# Designing a minibinder for 15-hydroxyprostaglandin dehydrogenase

The target is a 15-hydroxyprostaglandin dehydrogenase from the insect group Polyneoptera. Its site is a surface of helices and strands that mixes charged and nonpolar side chains.

Target sequence: MSIKGKTALVTGAAMGIGLEYVKALLKNGVQNVAVCDVDLRKGENAVRELQAEYGADRVIFIKTDVTNVAELEGAFKKTHTTFKALDIVINNAGVMDDGRWEIEIAINLNAVVRCTLLGLQYMGKDKGGKGGVVVNIASIAGLAPLAGTPVYVATKHAVIGLSRSFGLPYHFDRTGVRVLAMCPGVTDTSLISEAHHRQLRQDWGDEAGRELDELPMQKPESVAKGMMHLIEKGSSGSIWVAEGGEPVYEIHIPDRQTLRVE

Starting binder, 75 residues: MSKYEELAEEYKGSDNETDMSAAAGALKGMAADDDDDDLDDDERAAIKELLAIYDRYIDTGDESLIDEFFAILNR

Computed backbone of the complex, before any changes:
Amino acid sequence: MSIKGKTALVTGAAMGIGLEYVKALLKNGVQNVAVCDVDLRKGENAVRELQAEYGADRVIFIKTDVTNVAELEGAFKKTHTTFKALDIVINNAGVMDDGRWEIEIAINLNAVVRCTLLGLQYMGKDKGGKGGVVVNIASIAGLAPLAGTPVYVATKHAVIGLSRSFGLPYHFDRTGVRVLAMCPGVTDTSLISEAHHRQLRQDWGDEAGRELDELPMQKPESVAKGMMHLIEKGSSGSIWVAEGGEPVYEIHIPDRQTLRVE
Amino acid sequence: MSKYEELAEEYKGSDNETDMSAAAGALKGMAADDDDDDLDDDERAAIKELLAIYDRYIDTGDESLIDEFFAILNR
Repeated sequence: MSIKGKTALVTGAAMGIGLEYVKALLKNGVQNVAVCDVDLRKGENAVRELQAEYGADRVIFIKTDVTNVAELEGAFKKTHTTFKALDIVINNAGVMDDGRWEIEIAINLNAVVRCTLLGLQYMGKDKGGKGGVVVNIASIAGLAPLAGTPVYVATKHAVIGLSRSFGLPYHFDRTGVRVLAMCPGVTDTSLISEAHHRQLRQDWGDEAGRELDELPMQKPESVAKGMMHLIEKGSSGSIWVAEGGEPVYEIHIPDRQTLRVE
Repeated sequence: MSKYEELAEEYKGSDNETDMSAAAGALKGMAADDDDDDLDDDERAAIKELLAIYDRYIDTGDESLIDEFFAILNR
């Protein structure tokens, strides 16, 4: 899929990696972007800067709590009525906050499910759409455990399962919508800098800090460059890693029958 | 009822940031449509005043501006 001339919706887009996705989309010639975030002031300020650079018609802000059904549905409707298209959905909103694990599950998993279903509704050929792409943001924590943040790890594993399932030919052949996942590694954002204060127990927070410190750090711009590759080239159901500032790469998840201990 | 009056009725009793953001979005649409004969001069002035209050809220985070916004919208 070419990014040029397309319409995108990005959640969690007021700051961090999400904002870098928006910037990379605009630099690559996307026609329109809906910036969705719960943080009104950061989101409006980010969009004002982008509008000053790219034009008021290219980007809008939509205040969106992804756990609020009406707000999330409203964000899709507003995007479609404003731009008359939707081609790209990036489900980026997420938190690392095992101390508030119920809201963490609601944001990292439930909202991603709903957002994926909305993407299929608006873009699906079986719903009168023209196809498109949904990229769900998992994590390298969706591929391996972390002792310090087990609930966060659970949510990110679930997002990979979701993406692989909706990415199967059964769905893609009917919808024309690719569903795939991006797994960022440790990235220089507020999510990482605040992780040690957001856990069920202090000793688990200390362990999360040690585990994350052992992993390579990267800039959000590196992840956003990888995202452009996923949108243009990623196959439906594929899982990709962006880690250590290196070019994004696809992984395979082994067949369960090869995983037997005996 | 004008588009402005419909908006004011929709947000009657509102007092929160989310409703202000949605209302501001609709007001920006009304402000961009110079050919809309549904709005009178008082309504056009109110739209301008409301969007200025919204911009000050974005710049400052002063929550008293939320109350001021809805007081004017429902005036």

The starting binder uses its second and third helices to gather around the target's Leu40 and reach its charged Arg41, Glu44, Arg48 and Lys63. All structures and effects on binding here are computational predictions, not measurements. Each trial alters the template, the best design so far. Residues belong to the binder unless marked as the target's.

Trial 1. Thr18 to Phe and Ser21 to Gln enlarge residues that hydrogen-bond to target Lys63 and pack against target Leu40, respectively. Asp55 to Arg reverses a charge paired with target Arg48. Per the model, binding drops sharply. No reliable pose emerges; crowding and charge repulsion are both plausible causes.

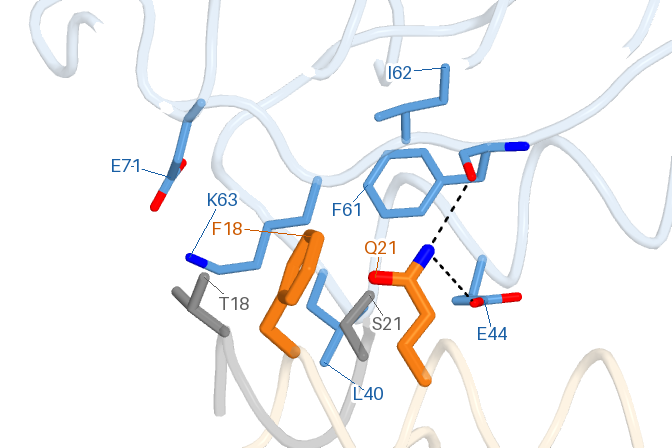
Ser21 to Gln and Thr18 to Phe near target Leu40 and Lys63, with old side chains gray, new ones orange and target residues blue. These views use one predicted model apiece and draw its polar contacts as dashes; only those that persist from model to model count as bonds in the text.

Trial 2. Glu17 to Asp shortens a side chain resting on target Leu40, while Ser14 to Ala and Asp33 to Asn alter loop residues without steady contacts. According to the prediction, the binder holds the target less well. Asp17 still meets that leucine, but Lys28 loses its salt bridge to target Glu44, which may explain the decline.

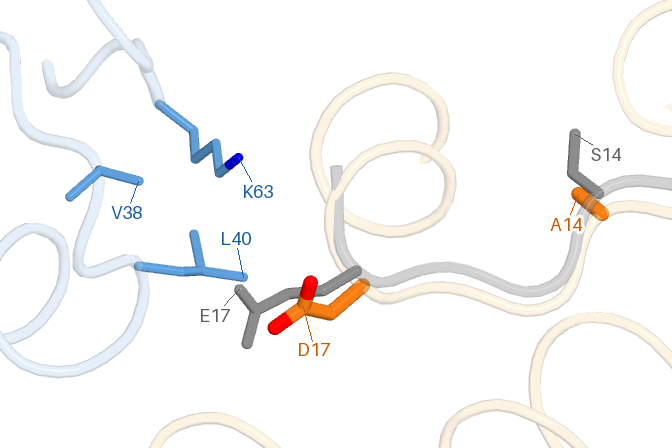
Glu17 to Asp and Ser14 to Ala, with target Val38, Leu40 and Lys63.

Trial 3. Glu17 to Asp, beside target Leu40, now accompanies Lys28 to Arg, at the salt bridge to target Glu44. The predicted interaction loses much of the template's strength. Arg28 only grazes the glutamate, and Tyr54 comes off the leucine. Keeping a charge evidently need not preserve its pairing.

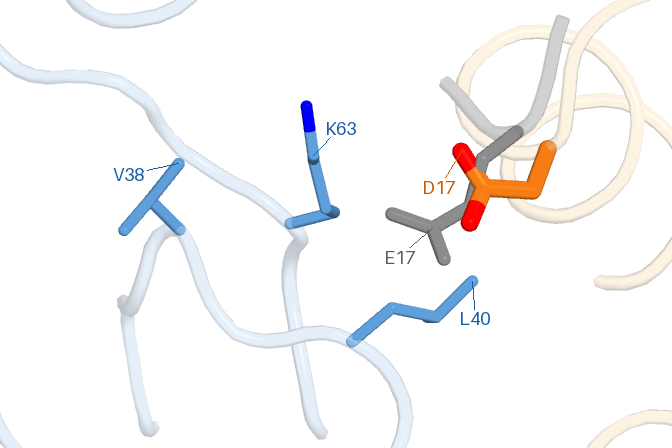
Glu17 to Asp, with target Val38, Leu40 and Lys63.

Trial 4. Thr18 to Ser trims the hydrogen-bond partner of target Lys63, and Ile58 to Val trims a residue lying against target Leu40, Arg41, Glu44 and Arg48. Our model suggests that the pair enhances recognition, and this becomes the template. The binder shifts: Ser18 hydrogen-bonds to the target's Lys63 backbone and Lys78 and packs against its Glu71, while Val58 retains target Leu40 and Glu44. Glu17 pairs with target Lys63, and Glu10 reaches target Thr81. Smaller side chains may permit this seating, whose gains seem to outweigh some lost contacts with target Leu40 and Arg48.

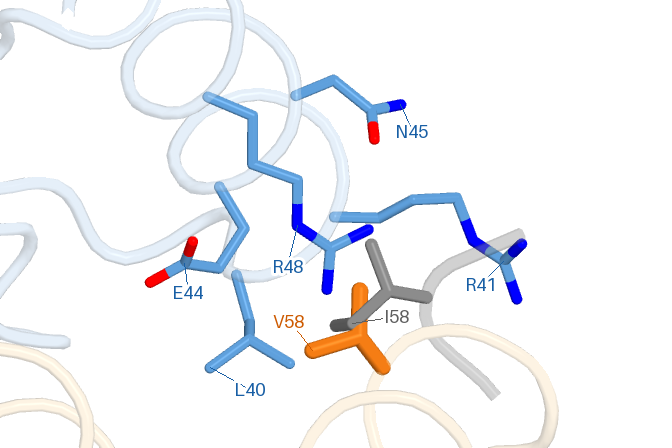
Ile58 to Val among target Leu40, Arg41, Glu44 and Arg48.

Trial 5. Ser18 to Gly and Ser21 to Leu replace two serines that hydrogen-bond to the backbone of target Lys63. Modelled binding falls far below the template's, with no dependable pose. Neither replacement has a hydroxyl, and glycine may also loosen the helix.

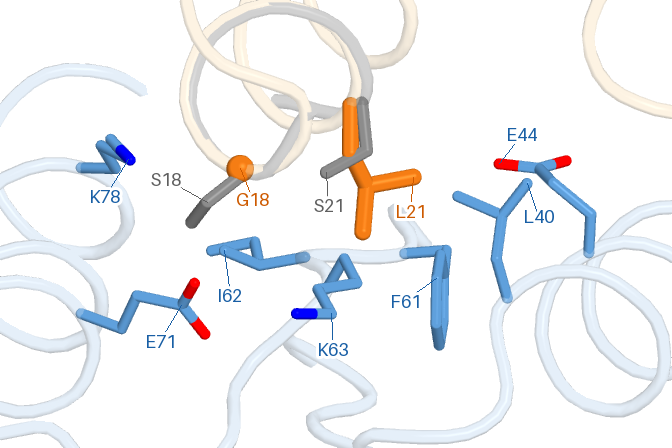
Ser21 to Leu and Ser18 to Gly, laid onto the template's pose near target Phe61, Lys63 and Glu71.

Trial 6. Asp19 to Tyr replaces a salt-bridge partner of target Lys78, and Thr60 to Tyr enlarges a residue that just brushes target Arg41. The prediction is a poorer hold. Tyr19 finds no steady partner and Tyr60 adds little. The pose shifts, separating Glu10 from target Thr81 and Glu17 from target Lys63, perhaps because the Asp19 anchor is gone.

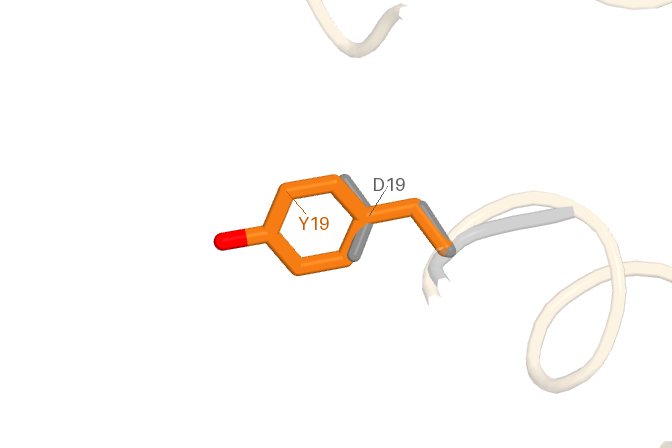
Asp19 to Tyr, with the old binder laid onto the new pose and no target residue close enough to draw.

Trial 7. Glu10 to Met alters a hydrogen-bond partner of target Thr81. It comes with Lys3 to Arg, which has no steady contact, and Gly29 to Ala, at the fringe of target Ala56 and Asp57. The computed interaction weakens greatly. Met10 touches the threonine without hydrogen-bonding, and Ala29 packs against the aspartate. These modest differences do not readily explain so large a loss.

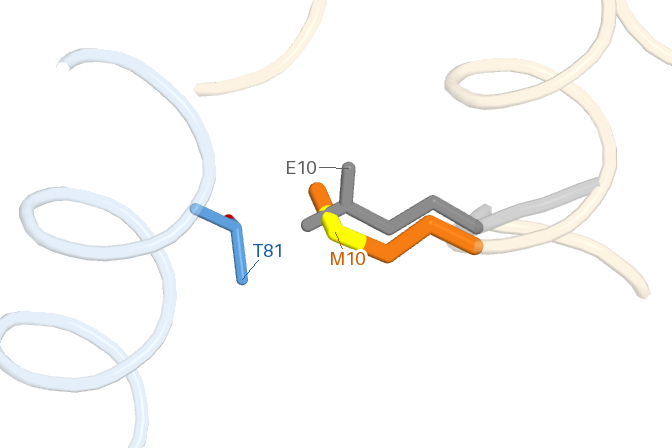
Glu10 to Met beside target Thr81.

Trial 8. Glu10 to Lys reverses the charge beside target Thr81, Ser21 to Gln lengthens a partner of the target's Lys63 backbone, and Ala22 to Phe adds bulk against target Ile62 and Lys78. The model suggests severely hindered recognition. No convincing pose forms, possibly because the close-fitting second helix has no room for larger residues.

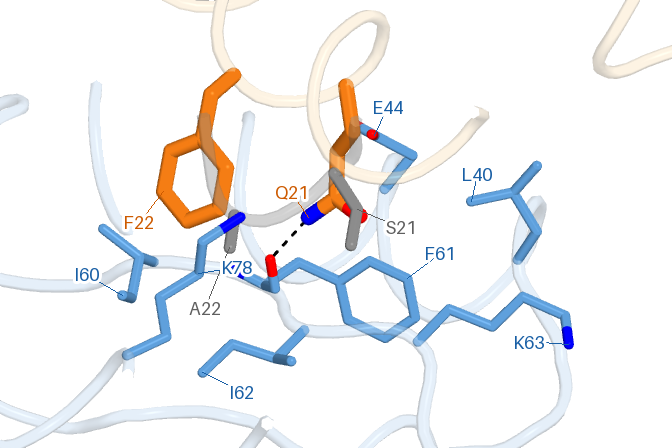
Ser21 to Gln and Ala22 to Phe near target Phe61, Ile62, Lys63 and Lys78.

Trial 9. Glu10 to Thr and Ala22 to Gln revisit the contacts with target Thr81, Ile62 and Lys78, while Tyr54 to Phe removes a hydroxyl bonded to target Glu44. Per the model, binding moves downward. Phe54 packs against target Leu40 and Glu44, but Thr10 and Gln22 lack steady partners. In the shifted pose, Glu17 also leaves target Lys63. The added nonpolar packing apparently cannot repay these losses.

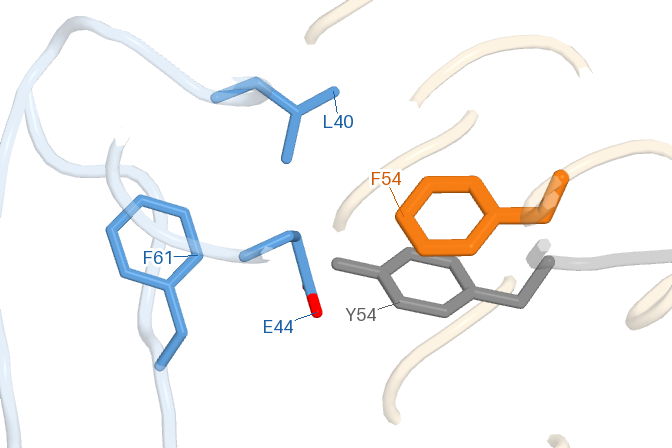
Tyr54 to Phe, with target Leu40, Glu44 and Phe61.

Trial 10. Tyr11 to Trp enlarges a first-helix ring lying against target Lys78. The binder is predicted to hold the target less well. Trp11 keeps that packing and Val58 gains a backbone hydrogen bond with target Arg41, but Glu10 loses its bond to target Thr81. The larger ring may displace its neighbor.

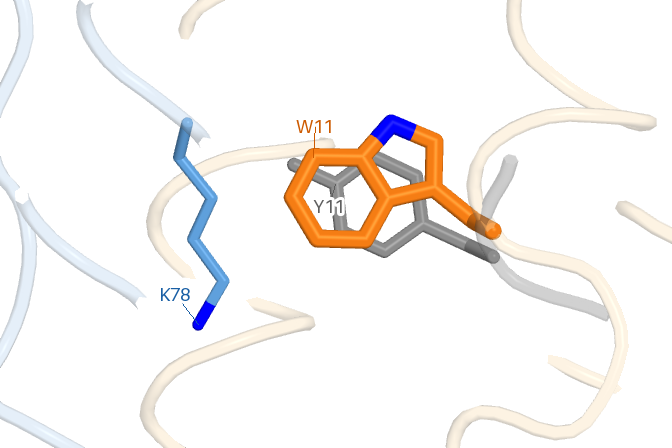
Tyr11 to Trp against target Lys78.

Trial 11. Gly25 to Ala adds a methyl group where the binder skims target Ile60, and Asp55 to Glu lengthens the partner of target Arg48. The modelled interaction is far weaker than the template's. Glu55 keeps the salt bridge, but Ala25 has no steady contact, and the binder shifts off its bonds from Glu10 to target Thr81 and Glu17 to target Lys63. Either added length could be responsible.

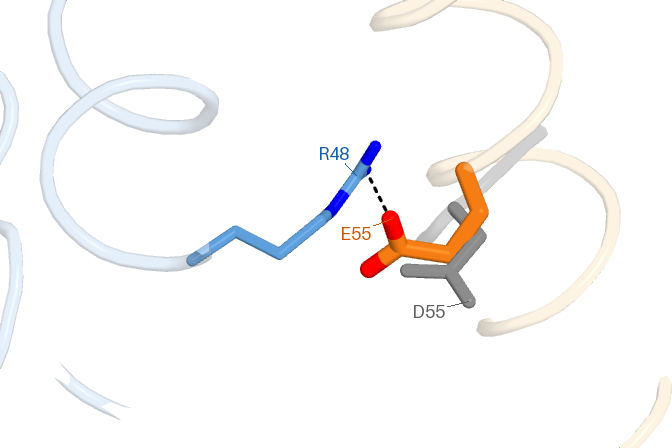
Asp55 to Glu beside target Arg48.

Trial 12. Asp33 to Asn, now alone, neutralizes a loop residue with no steady contact. Our model suggests enhanced recognition, and the change enters the template. Asn33 hydrogen-bonds to target Asp57. An amide can donate a bond to that carboxylate, whereas aspartate would tend to repel it. In trial 2, the other changes or the earlier pose may have hidden this benefit.

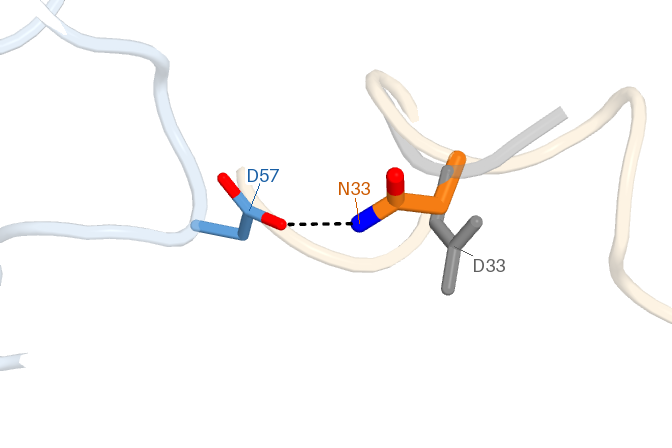
Asp33 to Asn beside target Asp57.

Trial 13. Glu17 to Asp returns, at a position now touching target Leu40 and salt-bridging to target Lys63. It joins Leu50 to Ile and Ser64 to Ala, both without steady contacts. Predicted binding moves upward, and all three are carried forward. Asp17 keeps both partners, though it sits near the like-charged target Glu71, and the other two still make no steady contact. The contacts do not explain the gain.

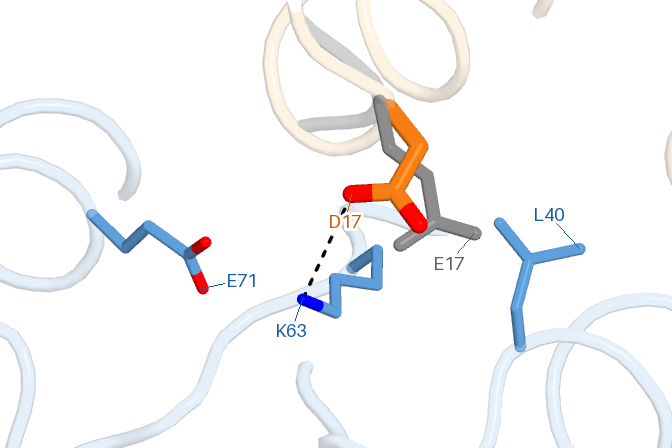
Glu17 to Asp among target Leu40, Lys63 and Glu71.

Trial 14. Glu10 to Gln removes the charge from the hydrogen-bond partner of target Thr81. According to the prediction, the hold is about the same, so the template keeps Glu10. Gln10 preserves the bond, suggesting that reach and polarity matter more here than charge.

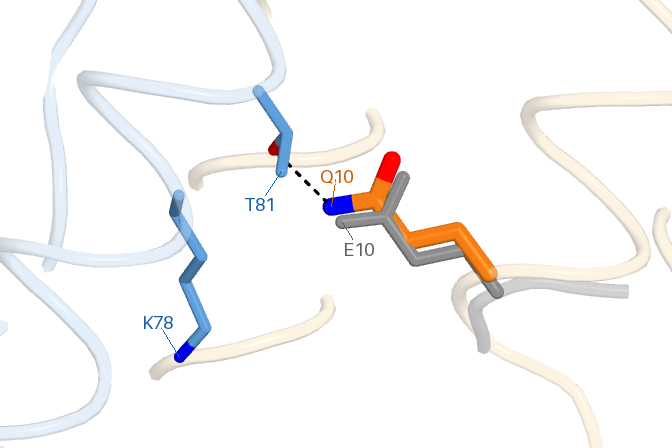
Glu10 to Gln, with target Lys78 and Thr81.

Trial 15. Glu10 to Gln, at target Thr81, is combined with Lys28 to Arg, paired with target Glu44, and Asp62 to Glu, in a loop without steady contact. The computed interaction loses strength. Arg28 keeps the salt bridge and adds a hydrogen bond to target Gln51, but Gln10 and Ser18 lose their bonds to target Thr81 and Lys78. Since Gln10 alone is neutral, the other changes or the combination are probably responsible.

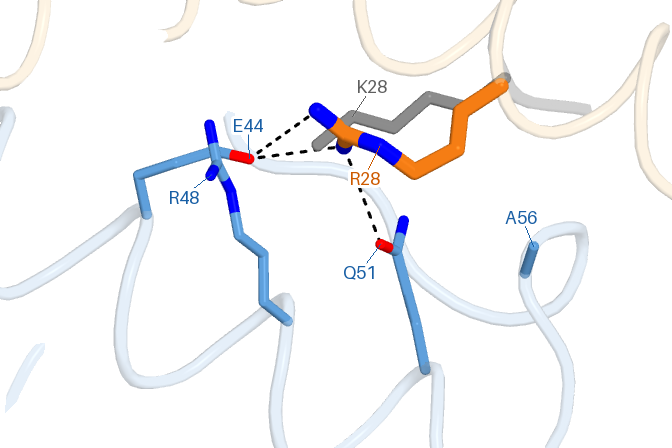
Lys28 to Arg among target Glu44, Arg48 and Gln51.

Trial 16. Ser18 to Asn enlarges the residue nestled among target Lys63, Glu71 and Lys78. Asp19 to Gln and Asp55 to Gln neutralize the partners of target Lys78 and Arg48. The model suggests greatly hindered recognition and finds no trustworthy pose. Removing two salt bridges while crowding a snug position is a likely cause.

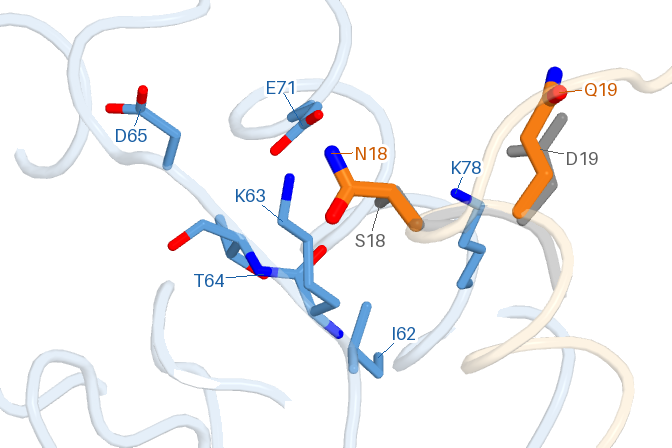
Ser18 to Asn and Asp19 to Gln, laid onto the template's pose near target Lys63, Glu71 and Lys78.

The best design comes from trial 13 and is predicted to bind far better than the start, with a confidently modelled interface. It carries Glu17 to Asp, Thr18 to Ser, Asp33 to Asn, Leu50 to Ile, Ile58 to Val and Ser64 to Ala.

Final binder: MSKYEELAEEYKGSDNDSDMSAAAGALKGMAANDDDDDLDDDERAAIKEILAIYDRYVDTGDEALIDEFFAILNR

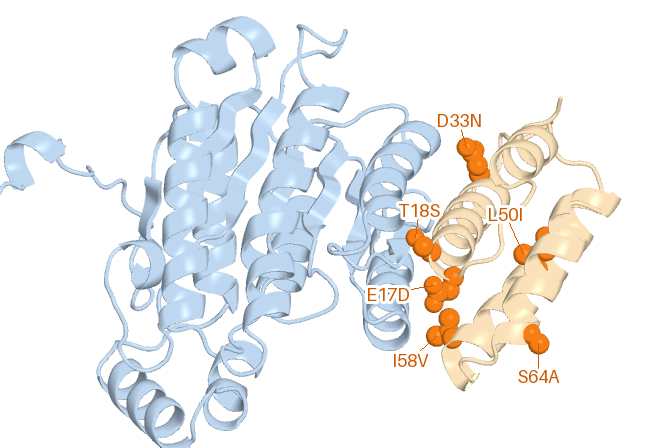
The final complex, with the target pale blue, the binder pale orange and side chains that differ from the start as orange spheres.

The predictions favor a second helix with small side chains that fit closely: Ser18 and Ser21 bonding to the target's Lys63 backbone, and Ala22 against its Ile62 and Lys78. They favor complementary charges, with Asp17, Asp19 and Asp55 meeting target Lys63, Lys78 and Arg48, and Lys28 meeting target Glu44. On the third helix, Tyr57 and Val58 cover target Leu40, and Tyr54 bonds to target Glu44. On the first, Tyr11 rests on target Lys78, and either Glu or Gln at position 10 reaches target Thr81. Asn is preferred to Asp at position 33, although its bond to target Asp57 is not a steady feature of the final model.

The predictions disfavor Trp at position 11 and, less certainly because these changes come in groups, added bulk at 18, 21, 22 or 25, Arg at 28, and replacement of Asp19 or Asp55.